Side-chain changes in a minibinder against a nucleotidyltransferase domain protein

The target is a nucleotidyltransferase domain protein from the Terrabacteria group.

Target sequence: MTLKELRKQKKLTQYQCAGYLGIPRRTYQNYENDASLAASFKYEYMMRKLERYGQPDGESGILSIQQIKDACAKILPSYDVGYCYLFGSYAKGKATEKSDVDLLVSTSVTGIRFYDLIEALREELGKKLDVLDLGQLSGNDELVNEILKDGIKVYG

Starting minibinder: QSPPEPERPNRAERRRLYRILISALQRKIARLRGSGDDSPATRAALRKAEDGYLRALRMYAKQ

The two are predicted to dock like this:
Amino acid sequence: MTLKELRKQKKLTQYQCAGYLGIPRRTYQNYENDASLAASFKYEYMMRKLERYGQPDGESGILSIQQIKDACAKILPSYDVGYCYLFGSYAKGKATEKSDVDLLVSTSVTGIRFYDLIEALREELGKKLDVLDLGQLSGNDELVNEILKDGIKVYG
Amino acid sequence: QSPPEPERPNRAERRRLYRILISALQRKIARLRGSGDDSPATRAALRKAEDGYLRALRMYAKQ
Repeated sequence: MTLKELRKQKKLTQYQCAGYLGIPRRTYQNYENDASLAASFKYEYMMRKLERYGQPDGESGILSIQQIKDACAKILPSYDVGYCYLFGSYAKGKATEKSDVDLLVSTSVTGIRFYDLIEALREELGKKLDVLDLGQLSGNDELVNEILKDGIKVYG
Repeated sequence: QSPPEPERPNRAERRRLYRILISALQRKIARLRGSGDDSPATRAALRKAEDGYLRALRMYAKQ
């Protein structure tokens, strides 16, 4: 499947694809129209990211707990993560299409690598994430109680 | 003996979370007591935090 075929399947303009990918429209056009670029890693990245576009309105836009567990099992081993808990609306069974995926991770990873962890999960799940480490709980007794009450272990 | 259920924190993880909770409540209580605010809202918040702290200590001791 090509970028052009995927774009047409999703019923998108080149402008919409460029906006979603965060690249100039001309750059997107070059990748769509130049066969020599189709073997590049950037082309593969663009294909994979566009495949996640338009998580539909309705129930297909809400992740299952198993999908979250599977994504964590794929991504988190690379980031020295001991365990991960789902909390918030997903853990309470009240998620909507607009809901973030709220995760608590136990990890030694900090700084830029922590943001790489978040981006890897976001790319895999196609959803906005709110990811916290244990250090970020120290000022928020209400959140710690929520995780103790409703948290679902999704990794570890 | 059965393994812990995979969806719930195990004993060690619960103990760590309770320690974090206890520390957070200690700081909240100190802040509310030191605020100089004697309003009914602050008194209610302080009572709630103190009750939560005692409960957290009890739950930690049960782990």

The structures and all effects on binding described here are computed predictions, not measurements.

1. The first change, E7Y, falls in the loop before the binder's first helix, where E7 forms a salt bridge with target K69 and a backbone hydrogen bond with target K153. The variant comes out behind the starting design in the prediction and is set aside. It has no reliable placement on the target, so one can only infer that the aromatic ring fails to make up for the lost charge pair.

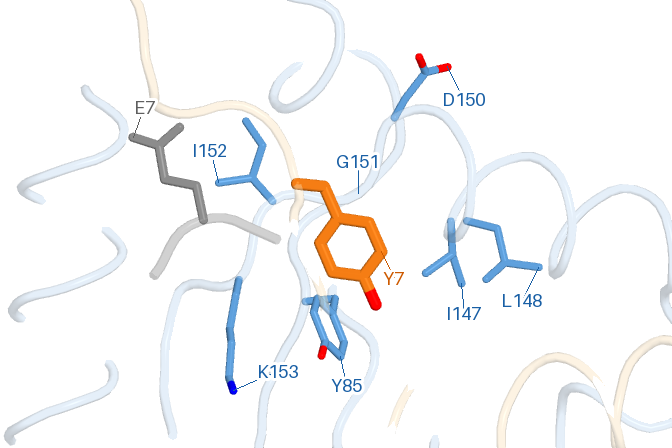
E7Y overlaid on the starting pose, with the old side chain gray, the new one orange and target residues, including Y85, I152 and K153, blue. Each close-up shows one of several predicted models, with close polar atoms joined by dashes; only those that persist from model to model count as bonds in the text.

2. E7L replaces the same glutamate, the partner of target K69 and K153, with leucine. Computed binding goes up sharply, and this variant becomes the current lead. L7 lies against target strand residues K153, V154 and Y155, while binder R8 gains a backbone hydrogen bond to K153. A branched, nonpolar side chain seems to seat the loop along this strand better than the salt bridge does.

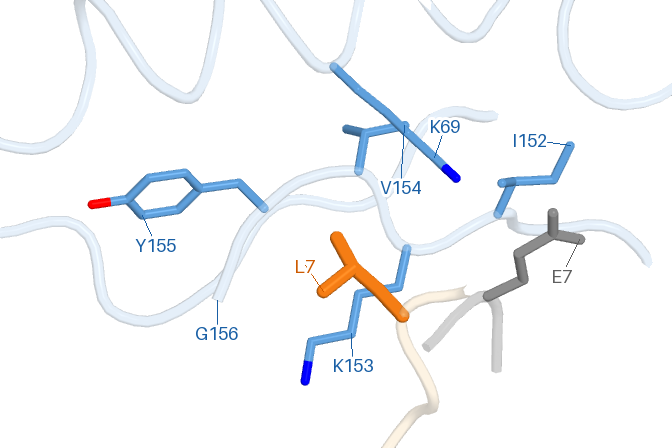
E7L beside target K69, K153, V154 and Y155.

3. Further along the binder loop, P9Q exchanges a proline that rests on target Y85 for glutamine. The change is predicted to be very damaging and is not kept. No dependable bound structure emerges. Proline probably contributes twice, by offering its ring to the tyrosine and by restricting the loop's backbone, and a flexible glutamine can do neither.

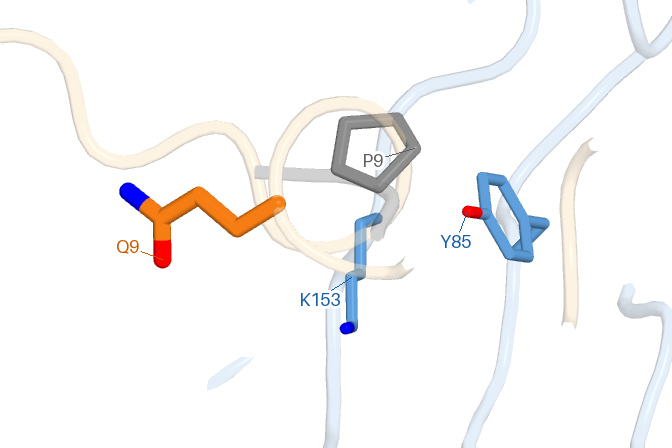
P9Q superimposed on the current lead's pose, near target Y85 and K153.

4. Two changes come together in the binder's first helix: R14V, at an arginine that grazes target L148, and Y18W, at a tyrosine pressed against that same leucine. The pair comes out far behind in the prediction, with its position on the target uncertain. Valine's low helix propensity or tryptophan's bulk could be responsible, but their effects cannot be separated.

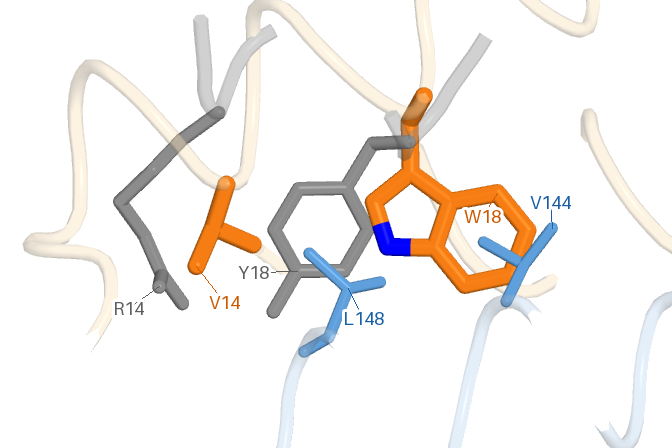
R14V and Y18W with target V144 and L148.

5. L17W enlarges another first-helix residue that contacts target L148. Computed binding drops steeply, and L17 stays. The complex cannot be modelled with confidence, but a plausible reading is that leucine occupies a closely fitted hydrophobic site with too little room for an indole ring.

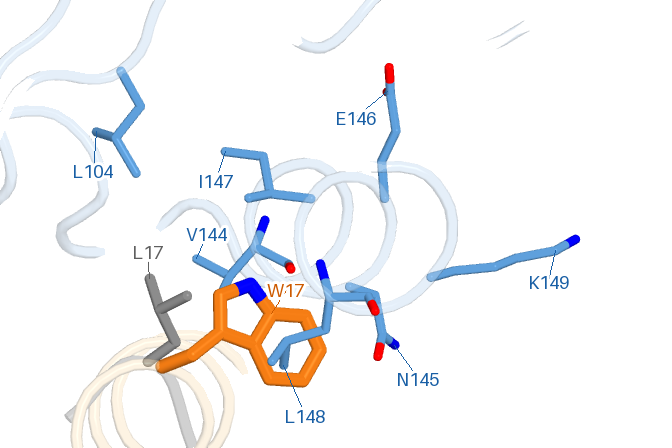
L17W placed on the current lead's pose, among target L104, V144, I147 and L148.

6. R14M returns to the binder arginine at the edge of target L148, this time as a single change. It is predicted to be advantageous, and the current lead now carries both L7 and M14. The methionine makes only light contact with target Y85 and L148, and binder I20 loses its packing against target L134, so the contacts do not readily explain the gain. An uncharged, helix-friendly side chain may simply suit these nonpolar surroundings better.

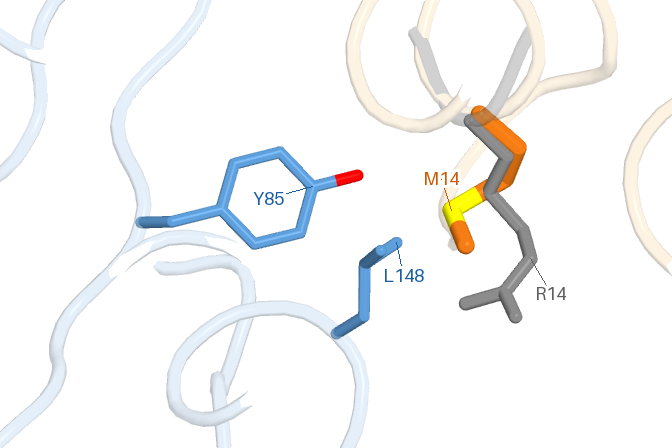
R14M near target Y85 and L148, with the earlier binder overlaid on the new pose.

7. Later in the first helix, binder K28 lies against target D141 and forms a salt bridge with it; K28I substitutes a branched hydrocarbon. The prediction puts this variant far behind the current lead and gives it no trustworthy binding mode. Removing the positive partner of the aspartate is the likeliest cause.

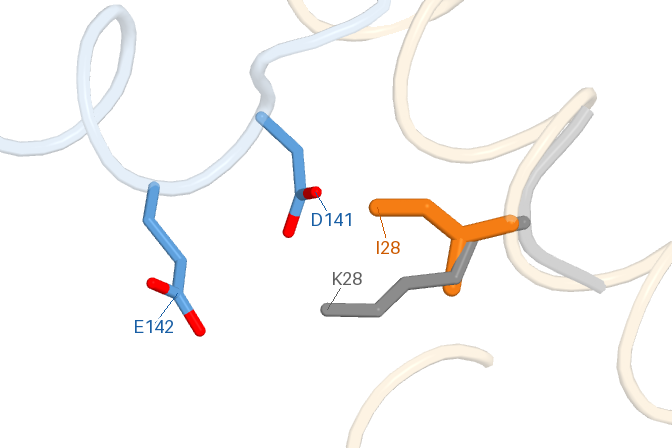
K28I set on the current lead's pose, facing target D141 and E142.

8. R16V shortens a first-helix arginine that leans on target L134. Computed binding is about unchanged, and the current lead keeps R16. Valine only brushes target Y83 and L134, which suggests that neither the arginine's charge nor its closer packing contributes much.

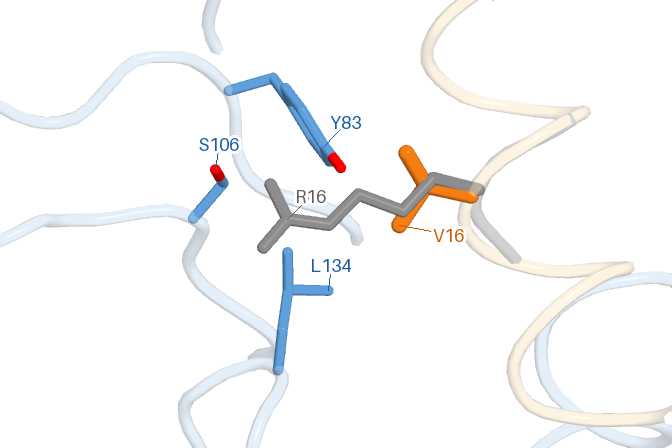
R16V with target Y83, S106 and L134.

9. K28Y puts an aromatic ring and a hydroxyl in place of the binder lysine paired with target D141. This change is predicted to be severely damaging, and the bound arrangement is left unresolved. Tyrosine and isoleucine differ greatly in shape but both lack a charge, which strengthens the inference that the salt bridge is what matters here.

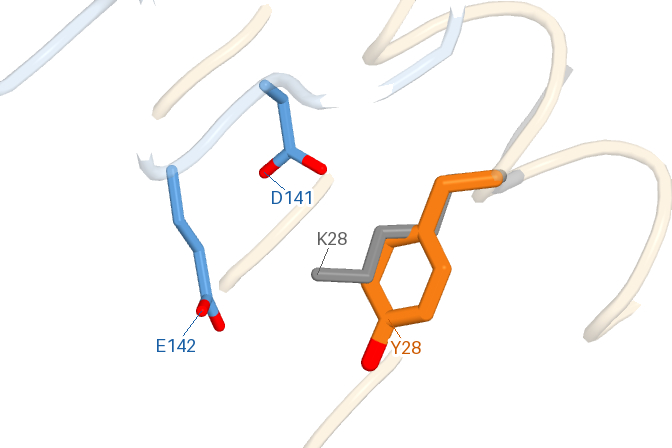
K28Y overlaid on the current lead's pose, next to target D141 and E142.

10. With L17D, the binder leucine that meets target L148 becomes a short, acidic residue. Computed binding goes down a long way, and no reliable complex is obtained. A carboxylate would probably have to shed its water here without finding a polar partner. Taken with L17W, the result suggests that the site selects for both size and hydrophobicity.

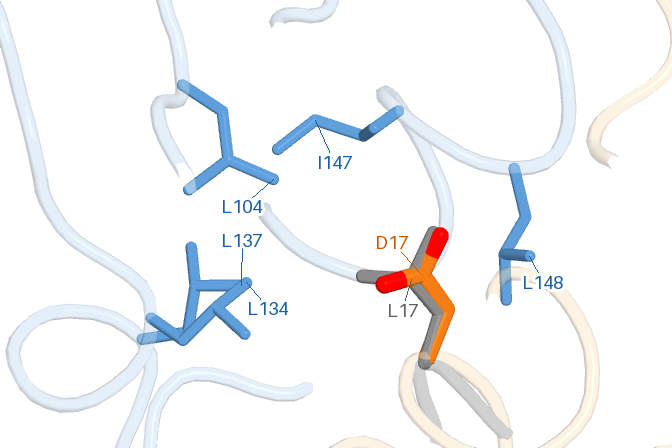
L17D superimposed on the current lead's pose, among target L104, L134, L137 and L148.

11. L7Q introduces a polar amide where the binder's loop leucine covers target K153, V154 and Y155. The variant comes out behind in the prediction, so L7 is retained. Glutamine reaches those residues, along with target K69 and G156, but only skims them. Close nonpolar packing appears to be worth more than loose contact over a wider area.

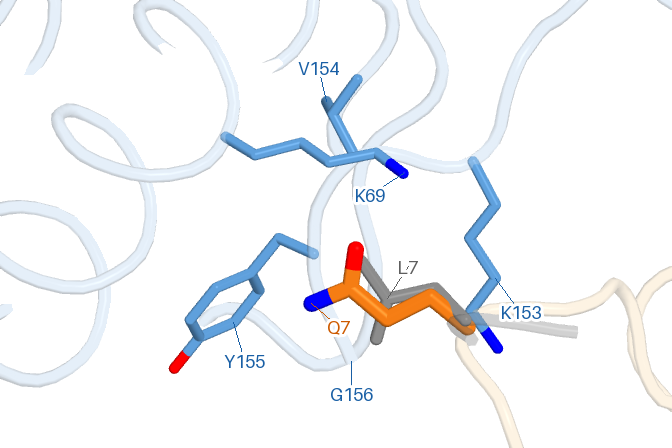
L7Q alongside target K69 and K153 through G156.

12. P9Y and E13Y place two tyrosines in the binder. Loop residue P9 sits on target Y85, while E13, in the first helix, contacts target Y83, hydrogen-bonds to Y85 and forms a salt bridge with target K153. Together the changes are predicted to be highly damaging, and the binder cannot be placed with any certainty. The rings may crowd the target's own tyrosines while removing the glutamate's polar links, though neither change can be blamed alone.

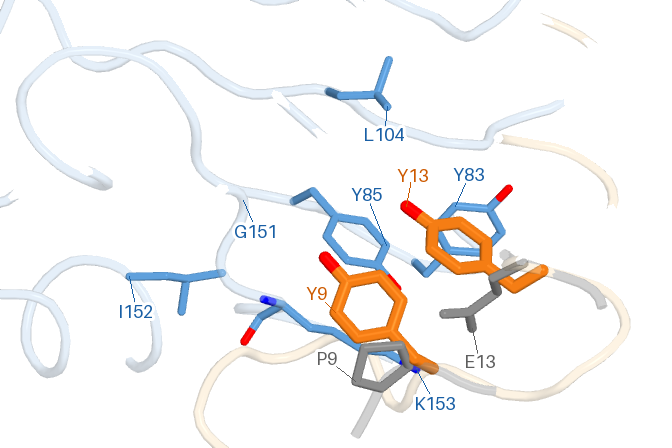
P9Y and E13Y placed on the current lead's pose, by target Y83, Y85 and K153.

13. E13D keeps the negative charge but removes one methylene from the binder side chain that engages target Y83, Y85 and K153. Computed binding falls sharply, leaving the current lead as it is. With no dependable structure to inspect, the likely explanation is reach: aspartate may be too short to meet both the tyrosine hydroxyl and the lysine amine.

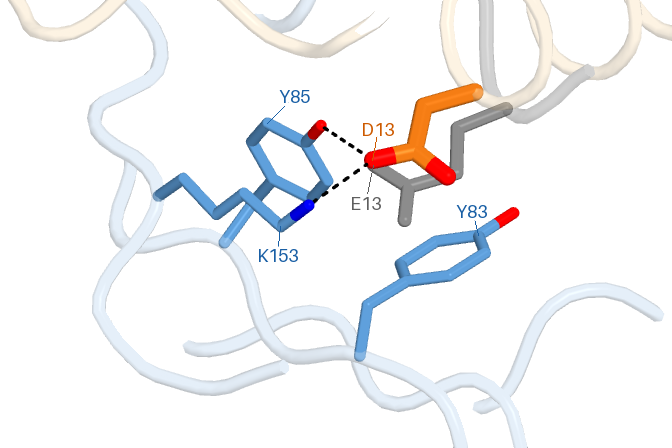
E13D with target Y83, Y85 and K153.

14. This variant combines L7E, which restores glutamate where leucine lies along target K153, V154 and Y155, with R27M, which replaces a first-helix arginine hydrogen-bonded to target S138. It comes out far behind in the prediction and is dropped. E7 regains the salt bridge with target K69, but the leucine's packing is gone, as is the backbone hydrogen bond from binder R8 to target K153. M27 makes only glancing contact with target G139. Since variant 2 isolates the opposite exchange at position 7, L7E probably accounts for much of the loss.

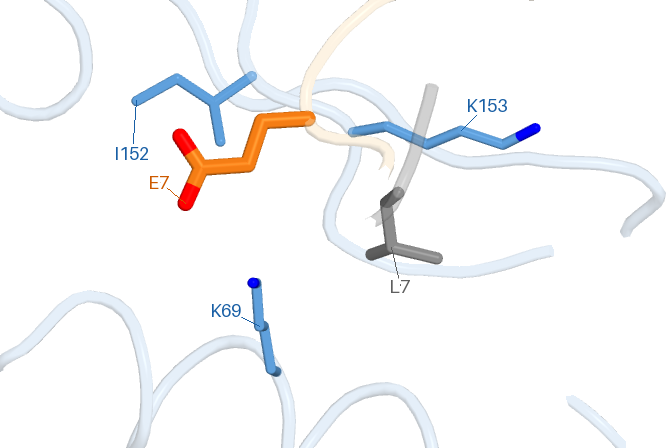
L7E near target K69, I152 and K153, with the earlier binder overlaid on the new pose.

15. A24L adds bulk at a first-helix alanine that fits against target G139 and D141. Computed binding goes down, and A24 remains. Leucine still contacts D141 but now rests on target S138 instead of G139. The small methyl group may allow the helix a more comfortable approach to this target loop.

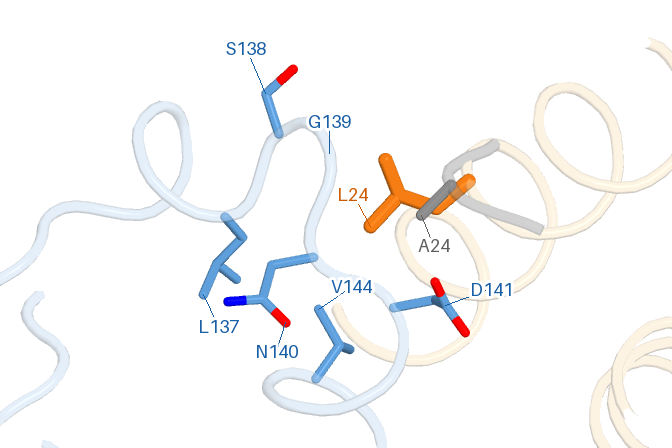
A24L against target S138, G139 and D141.

16. R27M, which removes the binder's hydrogen bond to target S138, is now paired with L54A, at a second-helix position that has no consistent contact with the target. The combination comes out ahead in the prediction and becomes the current lead. M27 just reaches target G139, and A54 makes no lasting contact, so the interface offers no clear explanation. Neither change is tested alone, and the gain belongs to the pair.

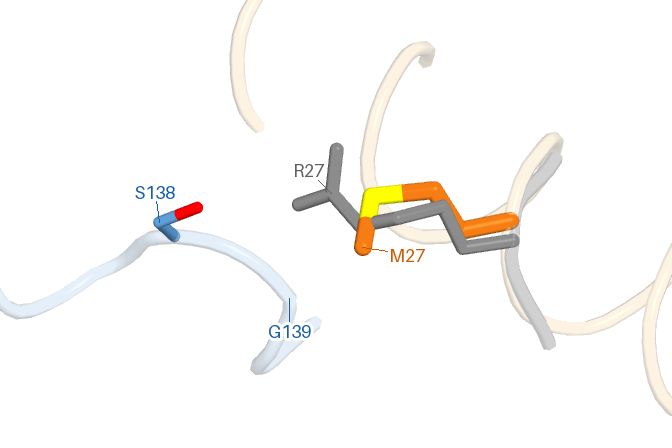
R27M beside target S138 and G139.

The best design overall is variant 16, which carries E7L, R14M, R27M and L54A and comes out far ahead of the starting design in the prediction.

Final sequence: QSPPEPLRPNRAEMRRLYRILISALQMKIARLRGSGDDSPATRAALRKAEDGYARALRMYAKQ

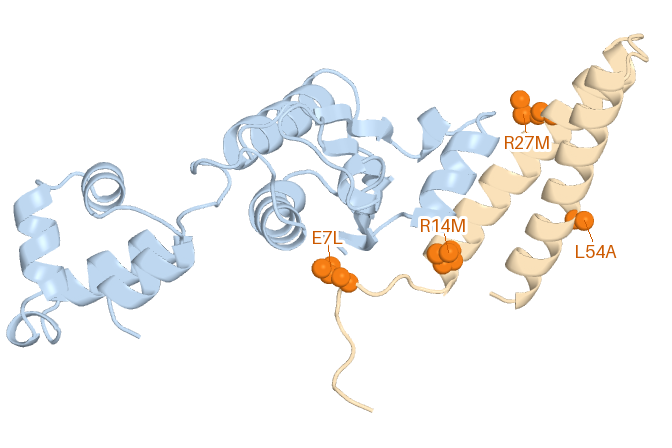
The whole final complex, with the target pale blue, the binder pale orange and the side chains that differ from the start as orange spheres.

The predictions favor a binder that lays a loop along the target strand from K153 to Y155 and a helix across the neighboring nonpolar surface. In the binder loop, leucine suits position 7 better than glutamate, glutamine or tyrosine, and proline is preferred at position 9, against target Y85.

In the binder helix, the predictions favor two charged anchors: a glutamate at 13, long enough to reach target Y85 and K153, and a lysine at 28, opposite target D141. Between them, position 17 calls for a medium-sized hydrophobic side chain against target L148, position 24 does better with alanine than leucine, and position 14 with methionine than arginine. Position 16 accepts either arginine or valine. Binder Y18, I20, L21 and L25 complete the packing in the confidently modelled final complex, although none is varied on its own, and M27 and A54 are supported only together. The single changes most to avoid, by computed binding, are giving up the binder's L7 or P9, shortening E13, putting bulk or negative charge at 17, and removing the positive charge at 28.